# Substitutions in a helical minibinder against CheZ

The target is the protein phosphatase CheZ from Pseudomonadota, possibly a single domain of it.

Target sequence: MLRDSLRELGLDQAIAEAAEAIPDARDRLDYVVQMTAQAAERALNSVEASQPHQDEMEKGAKALTKRWDEWFENPIELADARELVTDTRKFLGDVPGHTSFTNAQLLDIMMAQDFQDLTRSGYQAHDGCDPGD

Starting design: SSLAEAIIEIVEEDYEEAKKRSKKNVEEIVKRRAKKKGKKGKDKKQDELEKVLKKIVEKMFDKEQPEVVEEIRELA

Predicted structure:
């Protein structure tokens, strides 16, 4: 009688611990599922923001390459040559802005997969890693 | 303890289901954004983007799973 009651209390304790461990793990997994969806949206935003910059560089490089090839094959008037040099200098001057913007978006994509960085502003820095123990 | 091992098995099965769910969410997000832009069907860029996003999902779960399993083992 008494021994049976003590055995049942030990079993109840184990069941109670299991009853909390599984829901707690599932809550954490649901949070990760939510964070992965947010990471995907953020990564897509960065890709979509970068594409016009990539397209502009590709289009400009192709157009200028064609104009330089044409000049190489057939001399052009001085005014047309000055325009080509001017357009080339402007294109080269614009490239660092395009690449800097794209690099910022690449960093944002890397940050979207960093679980701790996405939640940093909401967390307190009070974990149990205090060396004074 | 056999109770902790049983819980870990359940959680690992839940983890695989959650990973599948997240990958499906990626597919739906990509499809929804392509539809918003008036595109029909998939193109090569869309397929490669979907693959990258699924790898991000896998990395996020791979980072989390060992921590959850270890916390459960400490209950024993």
């Amino acid at each position: 009688m008494l021994r049976d009651s003590l055995r049942e209390l030990g079993l109840d304790q184990a069941i109670a611990e299991a009853a909390e461990a599984i829901p707690d793990a599932r809550d954490r997994l649901d949070y990760v599922v939510q964070m992965t969806a947010q990471a995907a949206e953020r990564a897509l935003n960065s890709v979509e923001a970068s594409q016009p910059h990539q397209d502009e560089m590709e289009k400009g490089a192709k157009a200028l390459t064609k104009r330089w090839d044409e000049w190489f094959e057939n001399p052009i008037e001085l005014a047309d040559a000055r325009e080509l040099v001017t357009d080339t200098r402007k294109f080269l001057g614009d490239v660092p802005g395009h690449t800097s913007f794209t690099n910022a978006q690449l960093l944002d994509i890397m940050m979207a997969q960093d679980f701790q960085d996405l939640t940093r502003s909401g967390y307190q820095a009070h974990d149990g890693c205090d060396p004074g123990d | 303890s056999s109770l902790a091992e049983a819980i870990i098995e359940i959680v690992e099965e839940d983890y695989e289901e959650a990973k599948k769910r997240s990958k499906k969410n990626v597919e739906e997000i990509v499809k929804r954004r392509a539809k918003k832009k008036g595109k029909k069907g998939k193109d090569k860029k869309q397929d490669e983007l979907e693959k990258v996003l699924k790898k991000i999902v896998e990395k996020m779960f791979d980072k989390e799973q060992p921590e959850v399993v270890e916390e459960i083992r400490e209950l024993a």

All structures and binding effects here come from computation, with none measured.

The 76-residue starting design lays two helices against a mostly helical site. On its first helix, L3, I7, I10, V11 and Y15 follow the target's A18, I22, A25 and L29, while R32, R33 and K37 form salt bridges with the target's E41 and E48. On its second, L49, L53, V57, M60 and F61 cover the target from L44 back to L29, and E64 and E71 pair with target R28. This is the first working design against which candidates are compared.

## 1. Y15F+L49K

In the presence of Y15F+L49K, predicted binding appears enhanced. F15 rests on target L29 without needing tyrosine's hydroxyl, and K49 still lies against target L44, as lysine's long hydrocarbon stem allows. Binder A18 also gains contact with target L29. The benefit cannot be assigned to either substitution, and both enter the working design.

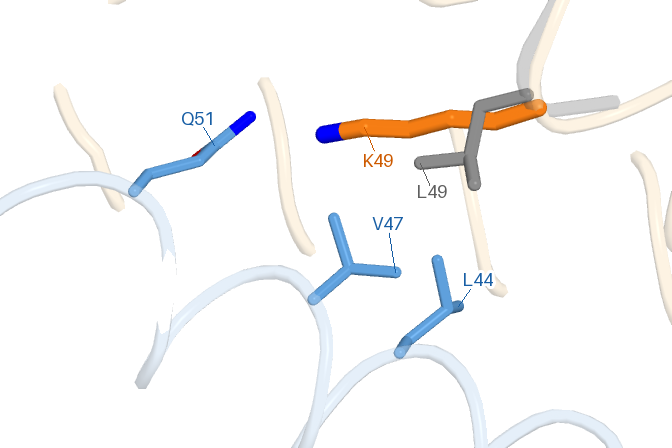
L49K beside target L44, V47 and Q51, with the old side chain gray, the new one orange and target residues blue. The close-ups each come from a single predicted structure, whose polar contacts are dashed; some don't hold up in repeat predictions, and the text doesn't count them.

## 2. A18V+L53A

Under A18V+L53A, the interface is predicted to become weaker. Binder V18 keeps its contact with target L29, but A53 no longer reaches target A40 and L44. Contacts with target R26, D30 and T36 also lapse, while others form elsewhere. Lost nonpolar coverage at 53 is a plausible cause, though it is not isolated.

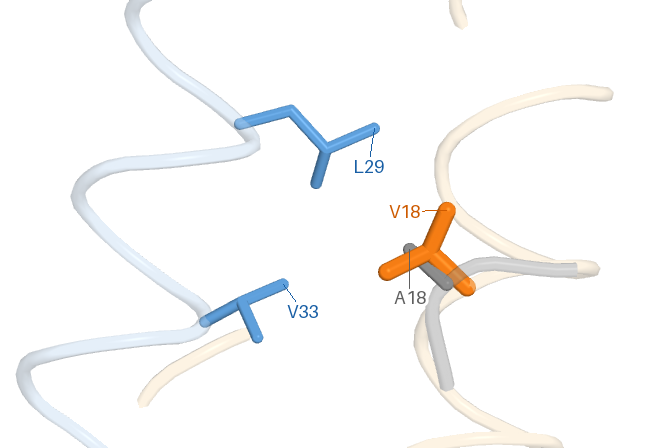
A18V with target L29 and V33.

## 3. K49Q+L53F

For K49Q+L53F, the direction of predicted binding is downward. Q49 only grazes target L44. F53 adds target A43 to leucine's partners, but binder M60 loses target M35 and A39, and binder F61 loses target T36. The bulky ring may be lifting the neighboring side chains away.

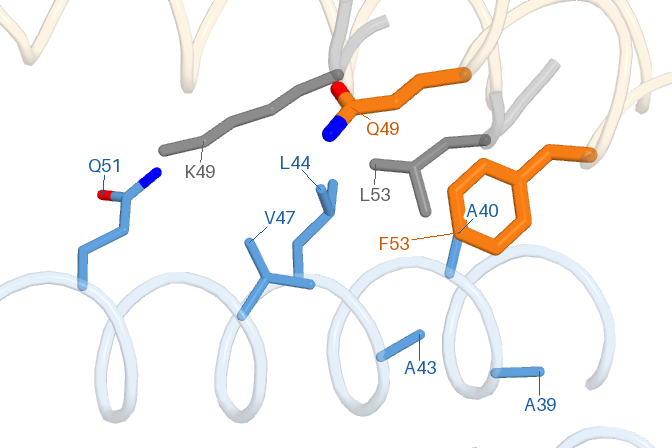
L53F+K49Q near target A40, A43, L44 and V47.

## 4. E28R+E67A

Under E28R+E67A, computed affinity holds steady. Binder position 28 has no lasting target contact with either charge, and position 67 only brushes target R28 before and after. Both seem peripheral, and the working design stays as it is.

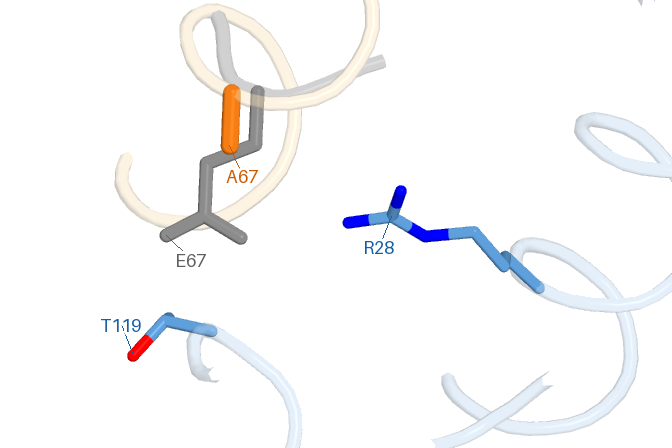
E67A near target R28 and T119.

## 5. I56F

In the presence of I56F, modelled binding appears unaffected. The side chain leaves target Q113 for T36 and A39, while binder V57 loses target T36 and binder M60 loses target M35 and A39. The ring seems merely to take over surface its neighbors already covered.

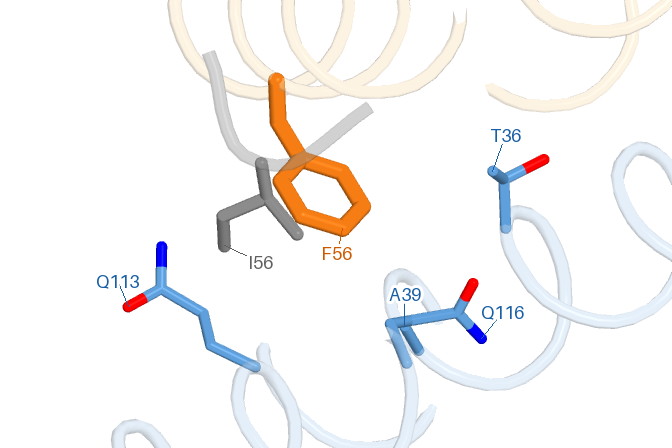
I56F among target T36, A39, Q113 and Q116.

## 6. E71Q

Under E71Q, the modelled interface becomes neither stronger nor weaker. A hydrogen bond replaces the salt bridge to target R28, and binder K63 loses its bridge to target D114. A neutral polar group apparently serves as well as an acid here.

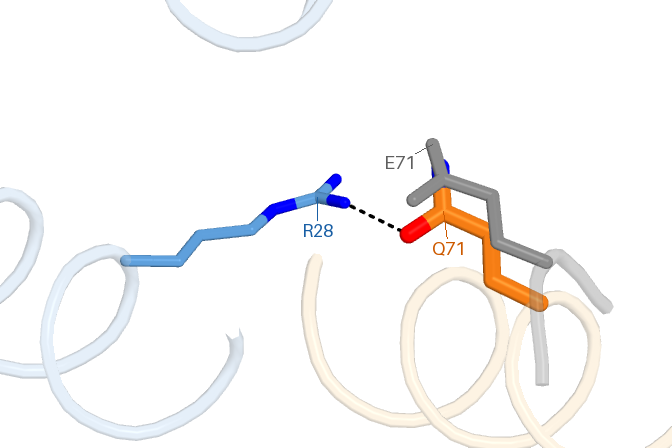
E71Q with target R28.

## 7. K63R

For K63R, predicted binding moves in neither direction. Lysine pairs with target D114 and leans on F115, whereas arginine settles against Q116. This suggests that the salt bridge to the target's loop is dispensable.

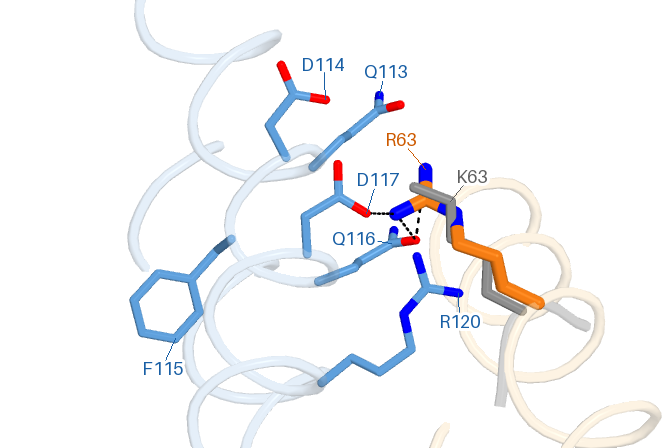
K63R beside target D114, F115 and Q116.

## 8. L3S+E67D

Under L3S+E67D, expected affinity holds steady. S3 gives up leucine's contact with target A18, and the shorter D67 loses a faint touch on target R28 and T119. The binder's N-terminal tip probably contributes little.

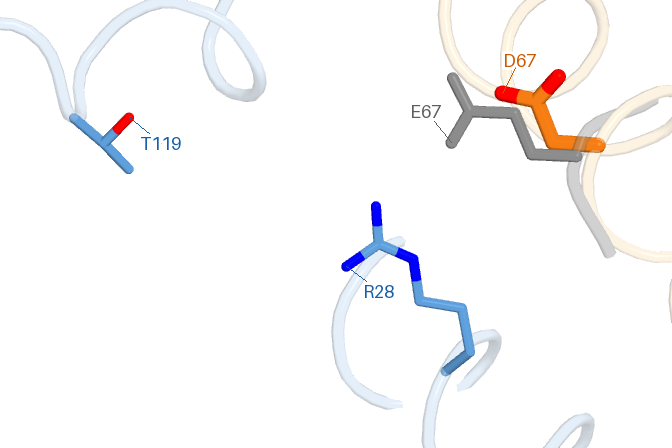
E67D near target R28 and T119.

## 9. I7V+K49I

In the presence of I7V+K49I, predicted binding appears unchanged. V7 still meets target A18 and I22 with one carbon fewer. I49 shifts from target L44 to V47, and binder L53 loses target L44. Position 49 evidently need not be charged, at least in this pairing.

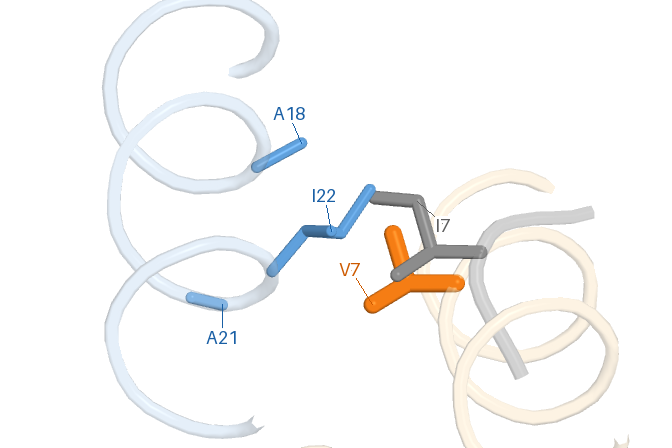
I7V against target A18, A21 and I22.

## 10. R21H+M60T

Under R21H+M60T, the interface is predicted to become much weaker. H21 loses arginine's salt bridge to target D30 and its contact with V33. M60 spans target M35, T36, A39 and F115, whereas the short, polar T60 barely reaches the surface. Binder F61 and K63 also lose contacts. Emptying this central nonpolar site is a likely cause, although R21H may contribute.

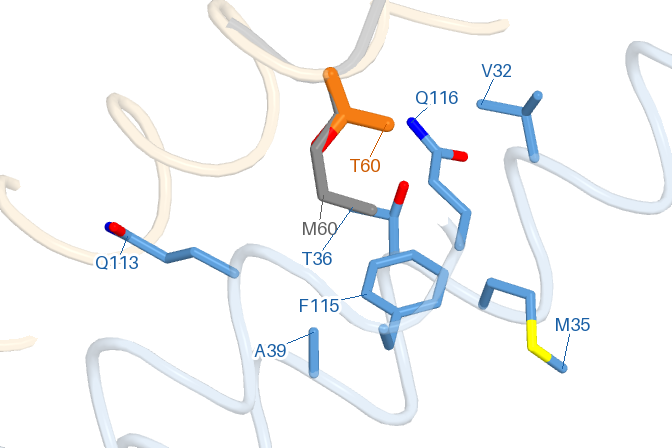
M60T among target V32, M35, T36, A39 and F115.

## 11. K59N

For K59N, computed binding shows no shift. Lysine and asparagine both just skim target Q113, so there seems little to gain or lose.

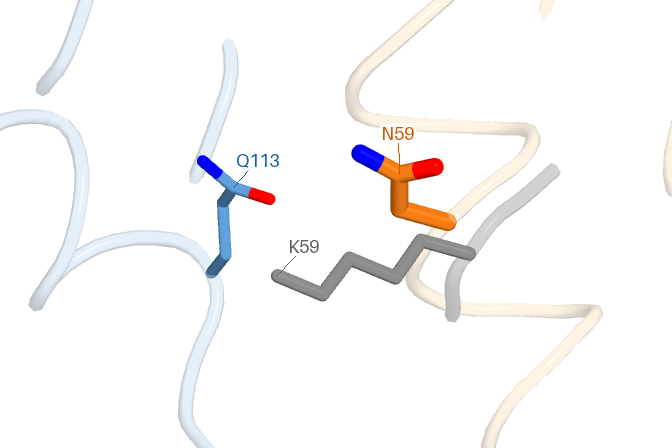
K59N near target Q113.

## 12. F15V+L53D

Under F15V+L53D, predicted affinity goes down sharply. V15 still touches target L29. D53 keeps target L44 but loses A40, and binder I29, K49 and I56 each shed contacts. Placing a carboxylate on a nonpolar patch near target E48 is probably costly, though the smaller residue at 15 may share the blame.

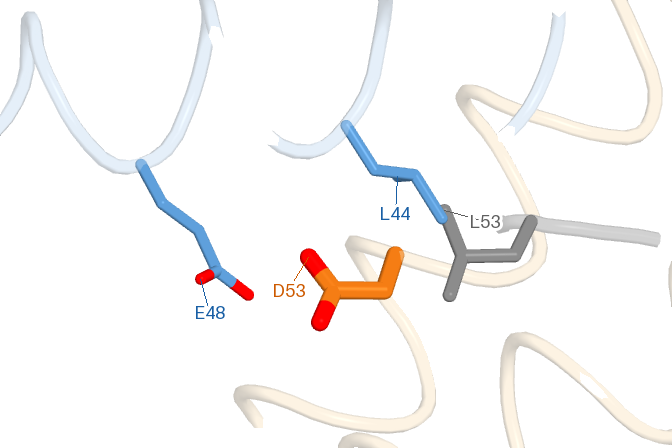
L53D with target L44 and E48, the old binder laid onto the new pose.

## 13. I29M

In the presence of I29M, modelled binding appears enhanced. Isoleucine touches target A37 and E41, while the longer, flexible methionine covers A40, E41 and L44, plausibly filling out the patch beside binder L53. Binder K49 gains a salt bridge to target E48 and a hydrogen bond to Q51, and binder V68 reaches target A25.

The contacts with target R26, D30 and T36 that lapsed in candidate 2 lapse here too, so they look expendable. I29M joins the working design.

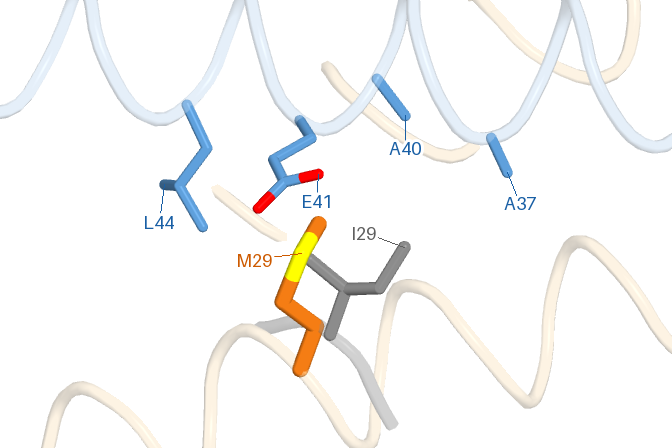
I29M against target A37, A40, E41 and L44.

## 14. I56F+V68T

Under I56F+V68T, the computed interface becomes weaker. F56 spreads over target A39, A40, A112 and Q113, but binder K49, L53 and M60 lose target L44, A40 and M35, respectively. T68 keeps target A25 and swaps nonpolar contact with R28 for a hydrogen bond. I56F alone was neutral before M29 arrived, so either V68T or crowding in the new background could be responsible.

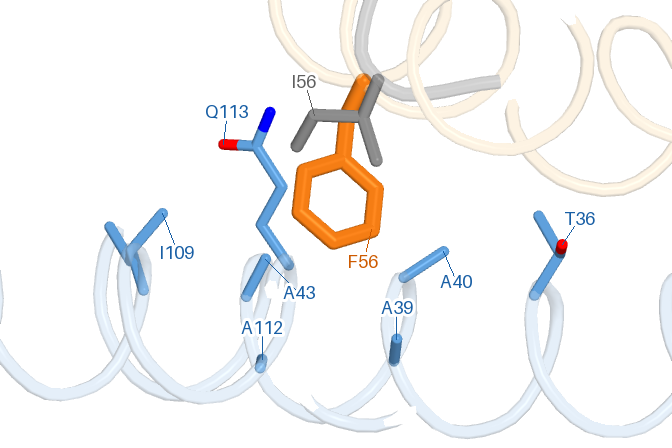
I56F near target A39, A40, A112 and Q113.

## 15. E50V+E64P

For E50V+E64P, predicted binding heads downward. Position 50 stays clear of the target. P64 keeps target V32 but loses F115 and the salt bridge to R28, and binder E67 loses its bridge to that arginine too. Proline lacks a backbone NH and may distort the second helix.

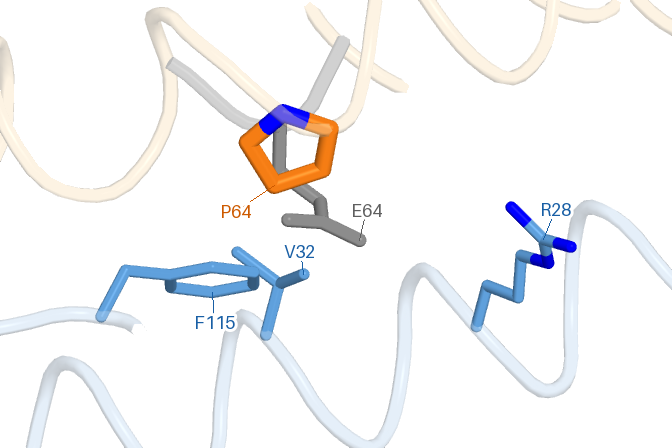
E64P with target R28, V32 and F115.

## 16. V57M+M60I

Under V57M+M60I, expected affinity goes down. M57 stays on target T36, but I60 makes only glancing contacts where methionine was well seated, and binder F61 loses target V33. Added contacts at target E48 and Q51 do not compensate. Together with M60T, this suggests that position 60 needs an unbranched side chain's reach as well as hydrophobicity.

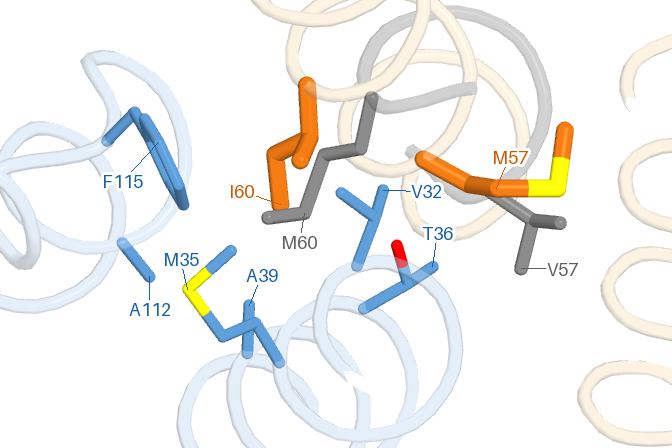
M60I+V57M near target M35, T36, A39 and F115.

## 17. E9G

In the presence of E9G, computed binding appears unaffected. Neither residue holds a target contact. Binder L3 slips off target A18 and binder E67 loses target R28, at no evident cost.

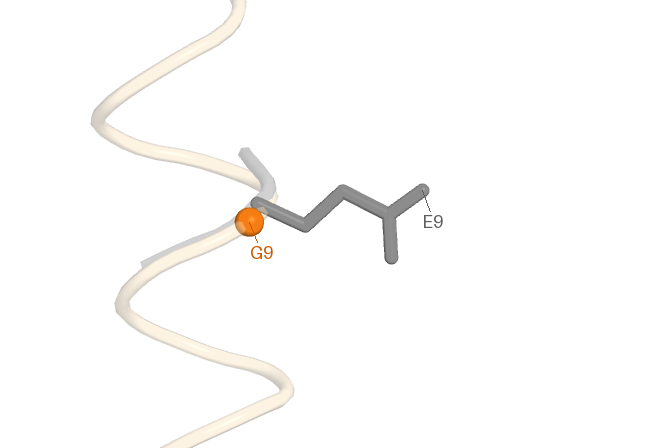
E9G, with no target residue close enough to be drawn.

## 18. K37L+K63M

Under K37L+K63M, the interface is predicted to become far weaker. The complex cannot be placed reliably, so no new contacts can be read. In the working design, K37 pairs with target E48, while K63 only brushes target D114 and F115. Losing the charge at 37 is a reasonable suspect, but this remains a guess.

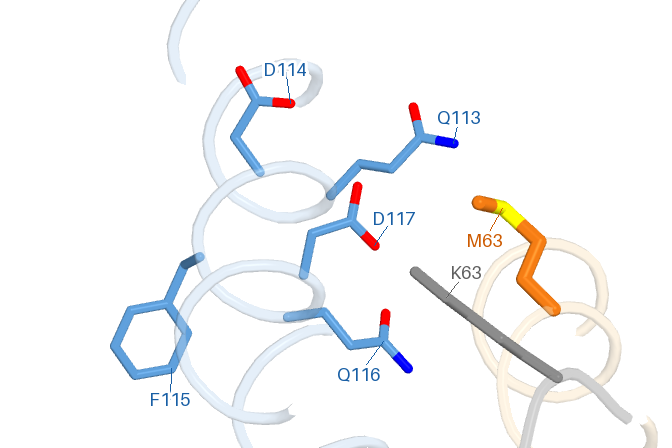
K63M near target D114 and F115.

## 19. F61Y+E64A

For F61Y+E64A, the direction of predicted binding is upward. Y61 keeps target V32 and T36 while releasing L29 and V33. A64 stays against target V32 and F115 without the salt bridge to R28.

Binder E67 and E71 also give up their bridges to that arginine. E67 now hydrogen-bonds to the backbone of target L118, binder V68 rests on that leucine, and binder I7 gains target A21. Small, helix-friendly alanine may let the helix settle toward the target's loop, which would fit proline's poorer result, but neither substitution is isolated. Both are kept.

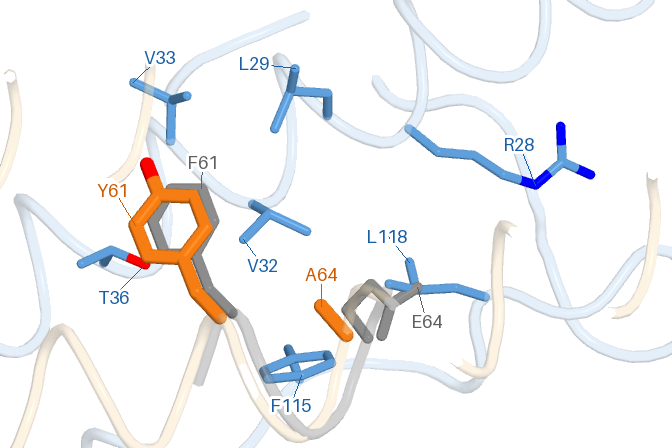
F61Y+E64A among target R28, V32, T36, F115 and L118.

## The final design

The best design carries Y15F+I29M+L49K+F61Y+E64A. It is predicted to bind far better than the start, with a confidently modelled interface.

Final sequence: SSLAEAIIEIVEEDFEEAKKRSKKNVEEMVKRRAKKKGKKGKDKKQDEKEKVLKKIVEKMYDKAQPEVVEEIRELA

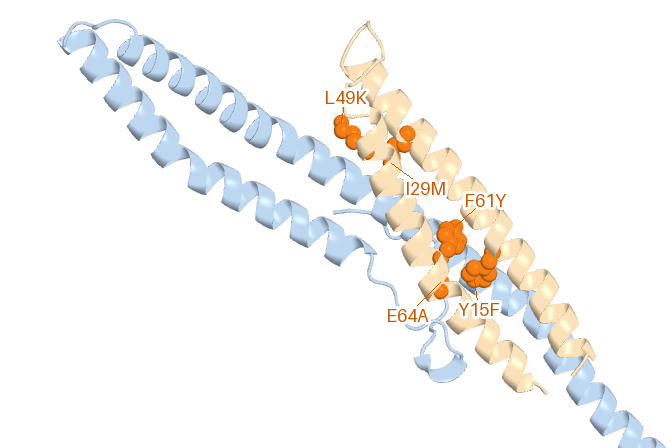
The whole final complex, with the target pale blue, the binder pale orange and side chains that differ from the start as orange spheres.

## What CheZ wants from a binder

The predictions favor a continuous nonpolar face with well-matched side-chain sizes. At its center are binder M29 and L53 over target A40 and L44, and binder M60 across target M35, T36, A39 and F115. Only M29's benefit is isolated, but every candidate replacing L53 or M60 fares worse. Aromatics at binder 15 and 61 suit target L29 and the V32/T36 patch, and alanine at 64 fits beside target V32 and F115.

Toward target E41 and E48, the predictions favor keeping binder R33 and K37, with K49 alongside. Salt bridges to target R28, D30 and D114 seem optional, and binder positions 3, 9, 28, 59 and 67 tolerate the changes tried.

The predictions argue against a small, aromatic or acidic residue at binder 53, a short branched one at 60, proline at 64, and removing both lysines at 37 and 63. Extra bulk that merely displaces neighboring contacts brings no predicted gain.